# Designing a minibinder against a GYD domain-containing protein

The target is a GYD domain-containing protein from unclassified Candidatus Bathyarchaeota, and the binder is a helical minibinder of 93 residues. Every structure and binding outcome here comes from computation, not from a laboratory measurement.

Target sequence: MALRFVALLRLYSASAARDHVPMLKRIASVEPPPGVRVIGAFCLLGAYDGLVLFEAQDMAAAREFVNRILARGIYRVDVMGAIPVGEL

Starting design: SEREEYDLAERNAVKMDAYSAVMVDDLTSPESSEAEREAARRGGRILLGHIAAEKVKLVRLHATARNPEFKRKYPEFYRTISRAYGKLSAAIN

Here is the predicted structure of the unmutated complex.
Amino acid sequence: MALRFVALLRLYSASAARDHVPMLKRIASVEPPPGVRVIGAFCLLGAYDGLVLFEAQDMAAAREFVNRILARGIYRVDVMGAIPVGEL
Amino acid sequence: SEREEYDLAERNAVKMDAYSAVMVDDLTSPESSEAEREAARRGGRILLGHIAAEKVKLVRLHATARNPEFKRKYPEFYRTISRAYGKLSAAIN
């Protein structure tokens, strides 16, 4: 059974906006650890800068992925559990 | 609040400039694949739509601004994203 999450990413500095684009591509494709699958990712306009929708096999895998995002050093990350509307 | 509206406008101008520049680089680099160029054209058209909407919002924000510093800055944001629009549009077409 997979857990599902939304991660909202906010740059510590808007000056990192150019670096953010290729970084998010890597987060979506290269950085996921075993047991994590990225379903979607967006560069955002507005109050947040990035959105990552992902599945994780368990909480440990989810935490590892979030830690990898935090390790990039340019983001604050708000993570929340997500339940697809069709499953409610 | 007027501060919250200003902060969002500033962030949007910076991001629209940055995202458009990345797309322009993808569209003009000889190292880009055709798939990468097509993705940048699709993303670029979406961004152009958002920039157009933001320009309208900035005109309104400038007209109604009470804080003198914010009122001075909105035309700068407008010029930044207008320039980004022109460069991206030219690169797509």

The binder lays its first helix across a target loop, L44 to Y48, and a neighbouring helix. Binder K15 hydrogen-bonds to the backbone of target L44, G46 and Y48. Both K15 and binder R11 form salt bridges with target D49, although R11 also lies near the like charge of target R10. Binder Y19 rests against target H20, V21, C43 and L45 and hydrogen-bonds to the target L44 backbone.

Along the loop, binder L8 touches target G46 and A47, binder N12 hydrogen-bonds to the target G46 backbone, and binder M16 and H50 flank target L45. Binder V14, A18 and V22 face the target helix.

Each candidate is compared with the working design, the best so far. Replacements are always in the binder, and target residues are labelled as such.

## Candidate 1

Given L8I+A21V+V22I+H50R, the model expects diminished binding. I8 keeps the contact with target G46 but loses target A47, perhaps because isoleucine branches closer to the backbone than leucine. The other positions keep their partners, though R50 puts a charge beside hydrophobic target L45. No single cause can be separated out, and the starting design stays.

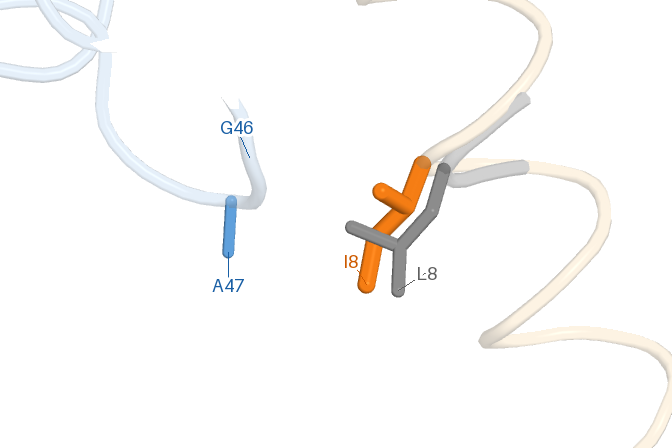
L8I near target G46 and A47, with the old side chain gray, the new one orange and target residues blue. Dashes in these pictures mark polar contacts in a single prediction; the text follows the consensus of the predictions, so the two can differ.

## Candidate 2

Consider R11K+K15P, which is predicted to hurt binding badly. K11 preserves the salt bridge to target D49 and adds a hydrogen bond to the target G46 backbone. P15 still touches target L45 but loses all of the lysine's polar contacts. Proline also disrupts helices, making it the likelier culprit.

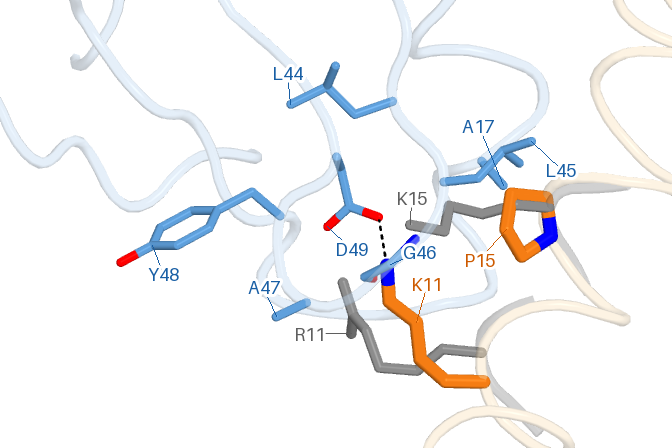
R11K and K15P beside target L44 to D49.

## Candidate 3

L8M+R11Q+A18E+L47E greatly weakens predicted binding. The model cannot place this binder reliably, so we can reason only from the old contacts. Q11 lacks the charge that paired with target D49, while E18 brings a larger, charged group where alanine lay against target A17 and R18. Either could contribute.

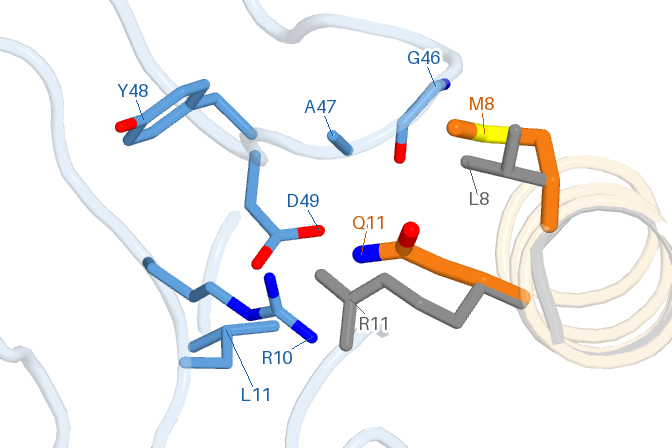
R11Q and L8M laid onto the earlier pose, near target R10, G46, A47 and D49.

## Candidate 4

Under K15E+M16F, the modelled interface becomes much weaker, and its geometry is uncertain. Lysine donates hydrogen bonds to backbone carbonyls and attracts target D49, whereas glutamate would be expected to repel that residue. F16 also puts a rigid ring where flexible methionine met target L45.

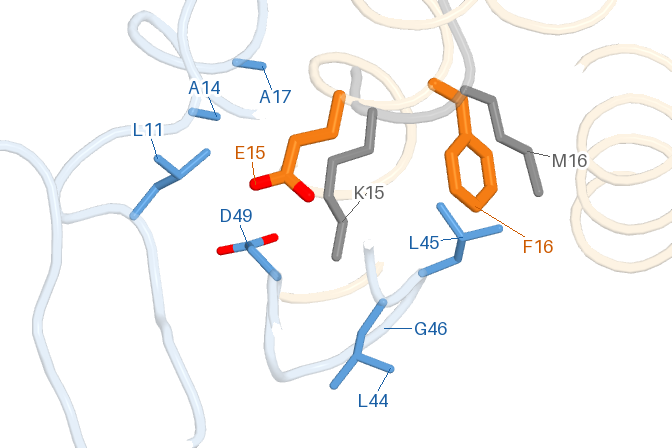
K15E and M16F near target L44, L45, G46 and D49.

## Candidate 5

With L8F+R11H+V14A+A21V, we would expect greatly diminished binding. No dependable complex emerges. Histidine is shorter than arginine and mostly neutral, so it probably cannot sustain the salt bridge to target D49. The replacements also add bulk where L8 met the target loop and trim the side chain that touched target A14.

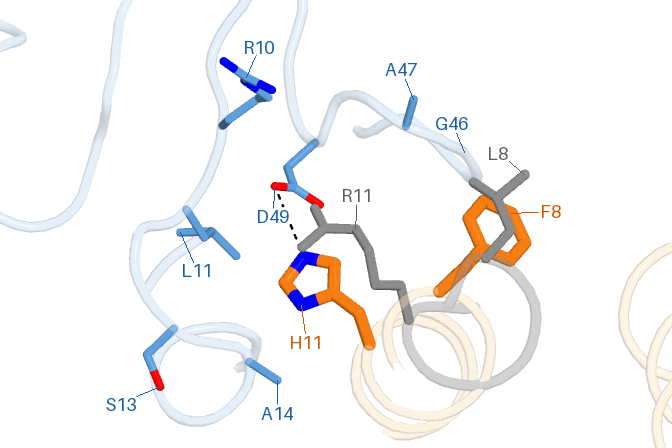
R11H and L8F near target R10, G46, A47 and D49.

## Candidate 6

Next comes H50F+A52K+E54Y+K87R, which makes little difference to predicted binding. F50 lies against target L45 as histidine did, suggesting that this contact tolerates either ring. The other positions have no lasting contact with the target before or after. The starting design remains the working design.

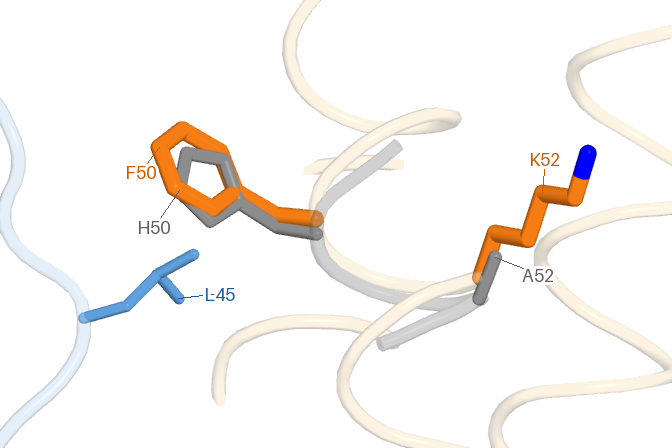
H50F and A52K, with target L45.

## Candidate 7

N12V+A18G+V22A+H50M strengthens predicted binding. V12 gives up the hydrogen bond to target G46, and G18 and M50 only graze their partners. Yet A22 now meets target R18 as well as target V21. Binder R11 gains contact with target A14, and binder K15 and Y19 both reach target A17.

Smaller side chains at 18 and 22 may let the helices settle closer together, though neither replacement is tested alone. The whole set is carried into the new working design.

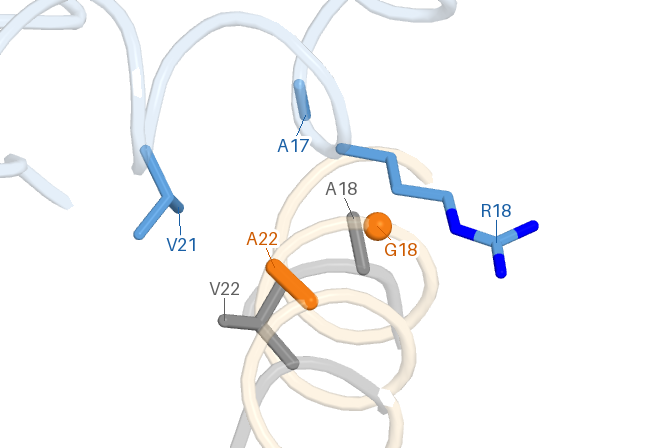
V22A and A18G facing target A17, R18 and V21.

## Candidate 8

Under L8F+K15E+A21K+D26Y, the predicted interface becomes far weaker, with no trustworthy arrangement of the chains. E15 again reverses the charge facing target D49. K21 places a positive charge where alanine touched target R18, and Y26 removes the acid that paired with target K25. All these charge changes look unfavorable.

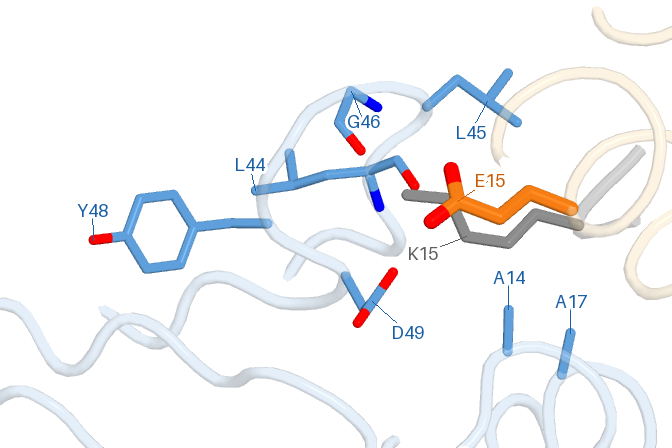
K15E laid onto the earlier pose, near target L44, G46, Y48 and D49.

## Candidate 9

Given M16T+Y19D+A21Y+L47F, the model expects sharply diminished binding and cannot settle on a placement. In the working design, binder Y19 spans target A17, H20, V21, C43 and L45 and hydrogen-bonds to the backbone of target L44 and D49. A short, charged aspartate seems ill-suited to that largely nonpolar patch. T16 also offers target L45 less hydrophobic surface.

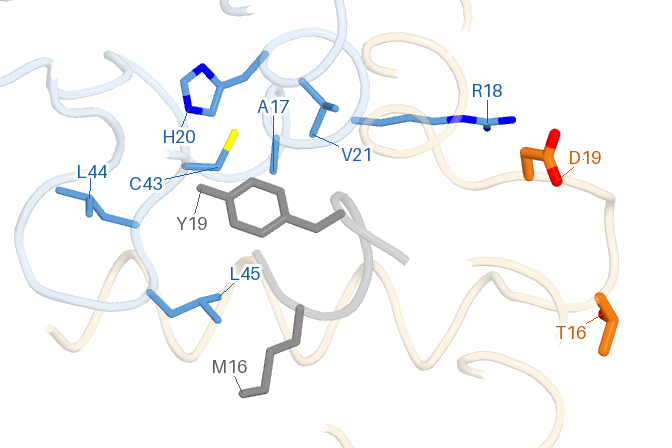
Y19D and M16T laid onto the earlier pose, near target H20, V21, C43 and L45.

## Candidate 10

Now take A21W+R83K, which is predicted to help binding. W21 touches target R18 as alanine did, but an indole ring offers a broad face that can suit arginine's flat, charged end. Position 83 stays off the interface, so tryptophan is the more plausible source of the gain, although it is not isolated. Both replacements enter the working design.

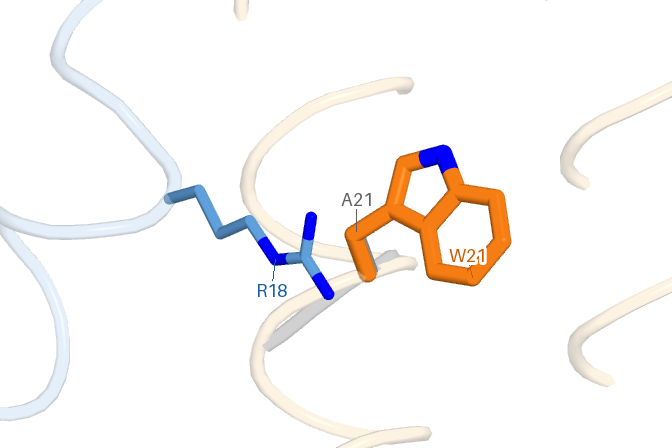
A21W beside target R18.

## Candidate 11

R11Q+Y19F+D25P+L47Y severely weakens computed binding, leaving the binder's position unresolved. Q11 removes the charge paired with target D49. F19 keeps the ring but lacks the hydroxyl that probably bonds to the target backbone. P25 removes the acid paired with target R18 and may distort the first helix.

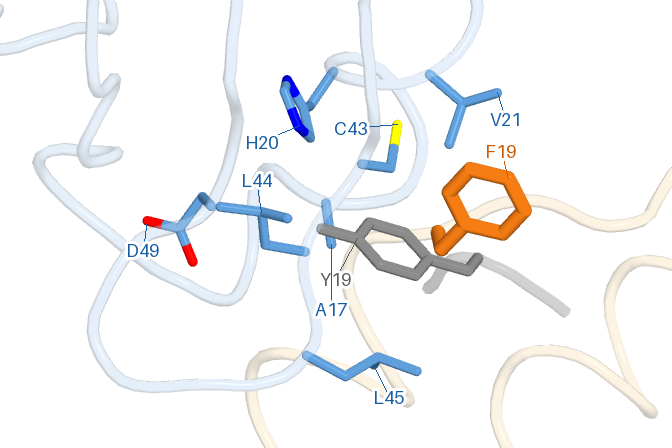
Y19F laid onto the earlier pose, near target V21, C43, L44 and D49.

## Candidate 12

Under K15N+M16W+Y19G+D25Y, the modelled interface becomes much weaker, and no reliable structure results. Asparagine lacks lysine's reach and charge for the target loop and target D49, while glycine removes the tyrosine side chain altogether. Added bulk at 16 and the loss of the acid facing target R18 may compound the problem.

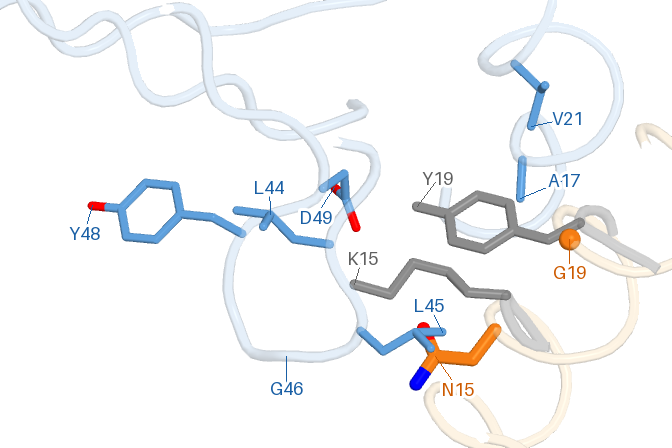
K15N and Y19G laid onto the earlier pose, near target V21, L44, G46 and D49.

## Candidate 13

With K15R+W21V+A22S+D26A, the model expects greatly diminished binding. R15 keeps the salt bridge to target D49 but loses the hydrogen bonds to target L44, G46 and Y48, suggesting that charge alone is not enough. V21 and S22 lose target R18, and A26 loses target K25. Binder R11 picks up backbone bonds to target G46 and A47, apparently without compensating.

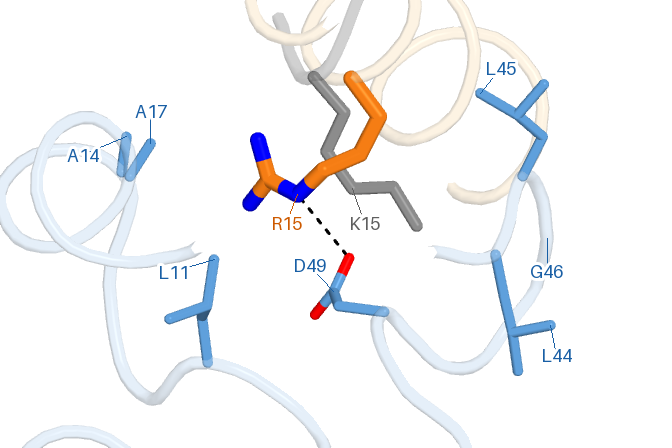
K15R beside target L44, L45, G46 and D49.

## Candidate 14

Turn to G18A+W21A+A22V+M50H, which is predicted to hurt binding substantially. These replacements restore the starting residues. A18 touches the target helix more fully, but A21 only brushes target R18 and V22 loses it.

The contacts gained in candidate 7 also disappear: binder R11 leaves target A14, and binder K15 and Y19 leave target A17. This supports the idea that small residues at 18 and 22 allow a closer fit, though the tryptophan is lost at the same time.

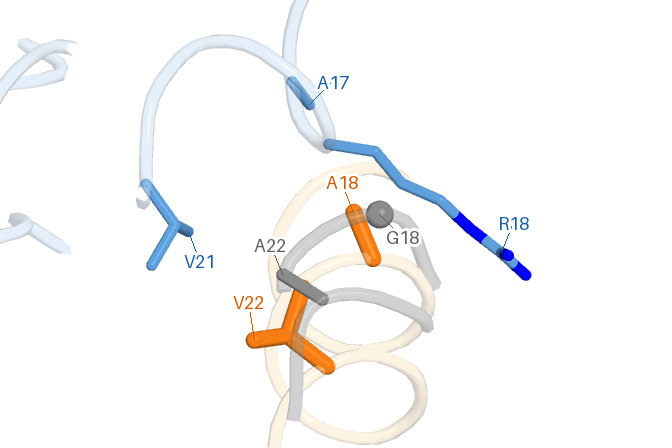
A22V and G18A facing target A17, R18 and V21.

## Candidate 15

R11Y+Y19I+D25R+L47K greatly weakens predicted binding, and the model finds no convincing fit. Y11 cannot form a salt bridge with target D49, and I19 has neither tyrosine's ring nor its hydroxyl. R25 turns an attraction to target R18 into a likely repulsion.

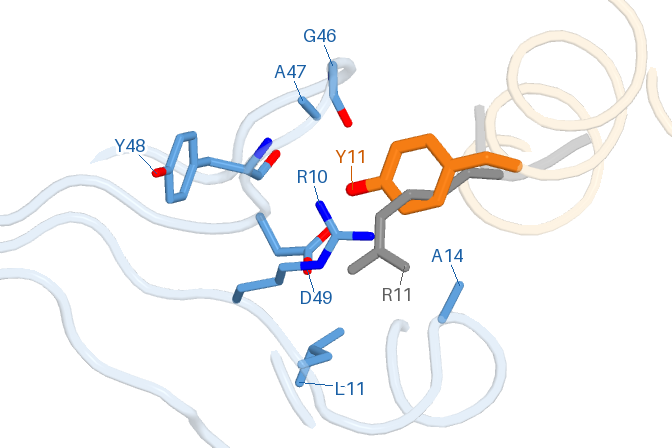
R11Y laid onto the earlier pose, near target R10, L11, A14 and D49.

## Candidate 16

Under E38A+I81V, the predicted interface is about as strong as before. These positions lie in the binder's second and third helices, and neither engages the target consistently with the old or new side chain. The working design is unchanged.

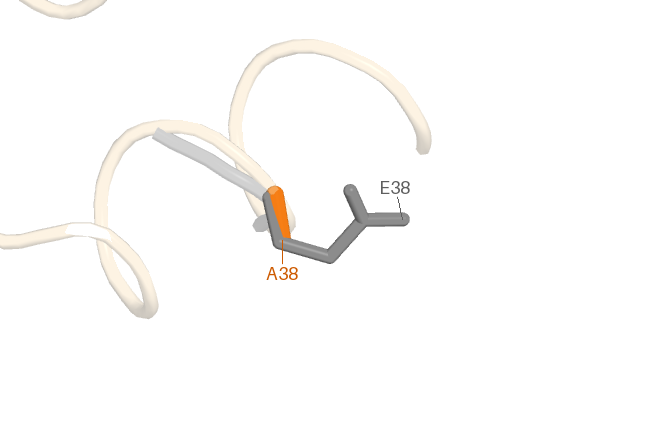
E38A, with no target residue close enough to be drawn.

## Candidate 17

Given R11E+V14I+K15R+W21V, the model expects much poorer binding. E11 loses the salt bridge to target D49 and only skims target R10, so removing the like-charge pairing brings no evident rescue. R15 again keeps target D49 while losing the loop hydrogen bonds, and now lies near positive target R10. I14 keeps target A14 but loses target S15, while V21 still touches target R18.

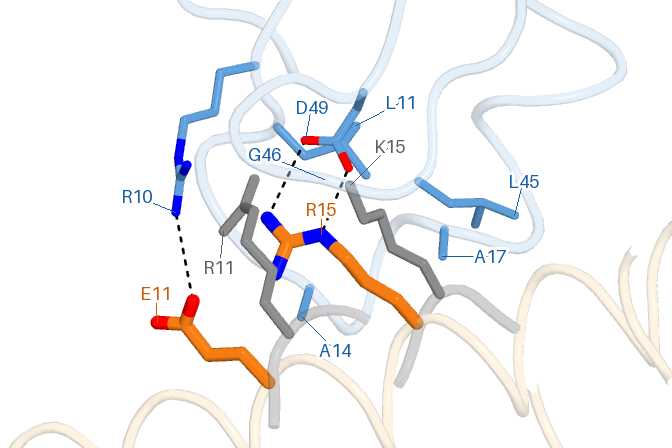
K15R and R11E near target R10, A14, G46 and D49.

## Candidate 18

Consider G18D+Y19F, which is predicted to hurt binding badly and leaves the docking uncertain. Aspartate might seem a good partner for target R18, but it adds bulk where the helices appear to sit close. F19 again lacks the hydroxyl. Either replacement, or both, could explain the loss.

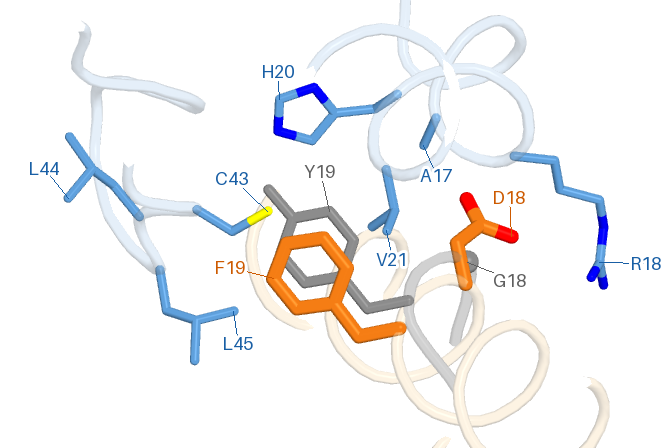
Y19F and G18D near target A17, R18, V21 and L44.

## Candidate 19

L8M+V14I+K15R+D25T strongly weakens predicted binding. M8 reaches target A47 as well as target G46, but I14 and T25 lose their hold on the target helix. R15 retains only the salt bridge to target D49. Every K15R candidate loses the lysine's loop hydrogen bonds, which suggests that arginine's wide end fits this site poorly, although other replacements always accompany it.

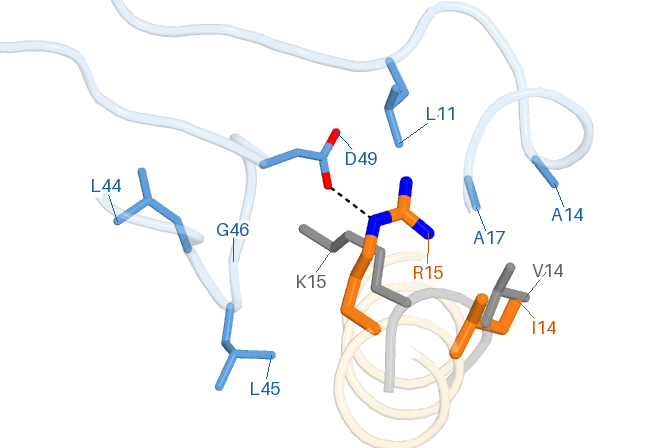
K15R and V14I near target A14, L44, G46 and D49.

## The final design

The best design is candidate 10, which differs from the start by N12V+A18G+A21W+V22A+H50M+R83K. It is predicted to bind far better than the starting design, and the model is confident in its interface.

Final sequence: SEREEYDLAERVAVKMDGYSWAMVDDLTSPESSEAEREAARRGGRILLGMIAAEKVKLVRLHATARNPEFKRKYPEFYRTISKAYGKLSAAIN

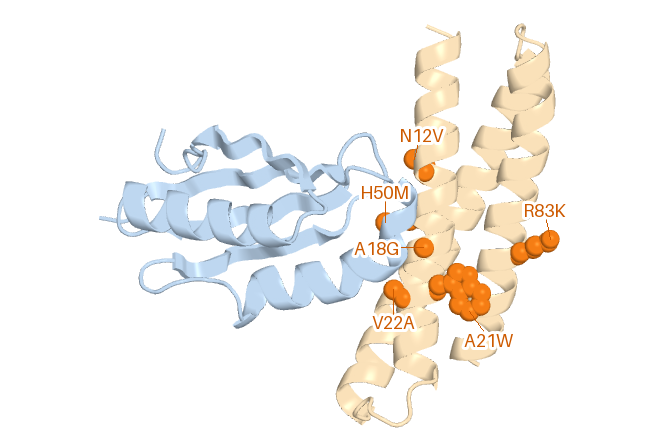
The final complex, with the target pale blue, the binder pale orange and side chains that differ from the start as orange spheres.

## What this target wants from a binder

The predictions favor a helix anchored by binder K15, Y19 and R11. Lysine at 15 joins the target's loop backbone to a salt bridge with target D49. Tyrosine at 19 covers the patch around target V21, C43 and L45 while hydrogen-bonding to the backbone. Arginine at 11 adds another positive partner for target D49. Every candidate that alters one of these fares far worse, though always with several replacements at once.

Facing the target helix, the predictions favor small residues at binder positions 18 and 22, with tryptophan at 21 against target R18. Binder D25 and D26 supply acids for target R18 and K25. Hydrophobic side chains complete the modelled interface: binder L8 at target G46, V14 at target A14 and S15, and M16 and M50 at target L45.

The predictions argue against acids near target D49, arginine in place of binder K15, proline in the contact helix, and added bulk at 18 and 22. The replacements tried away from the interface show no clear predicted benefit.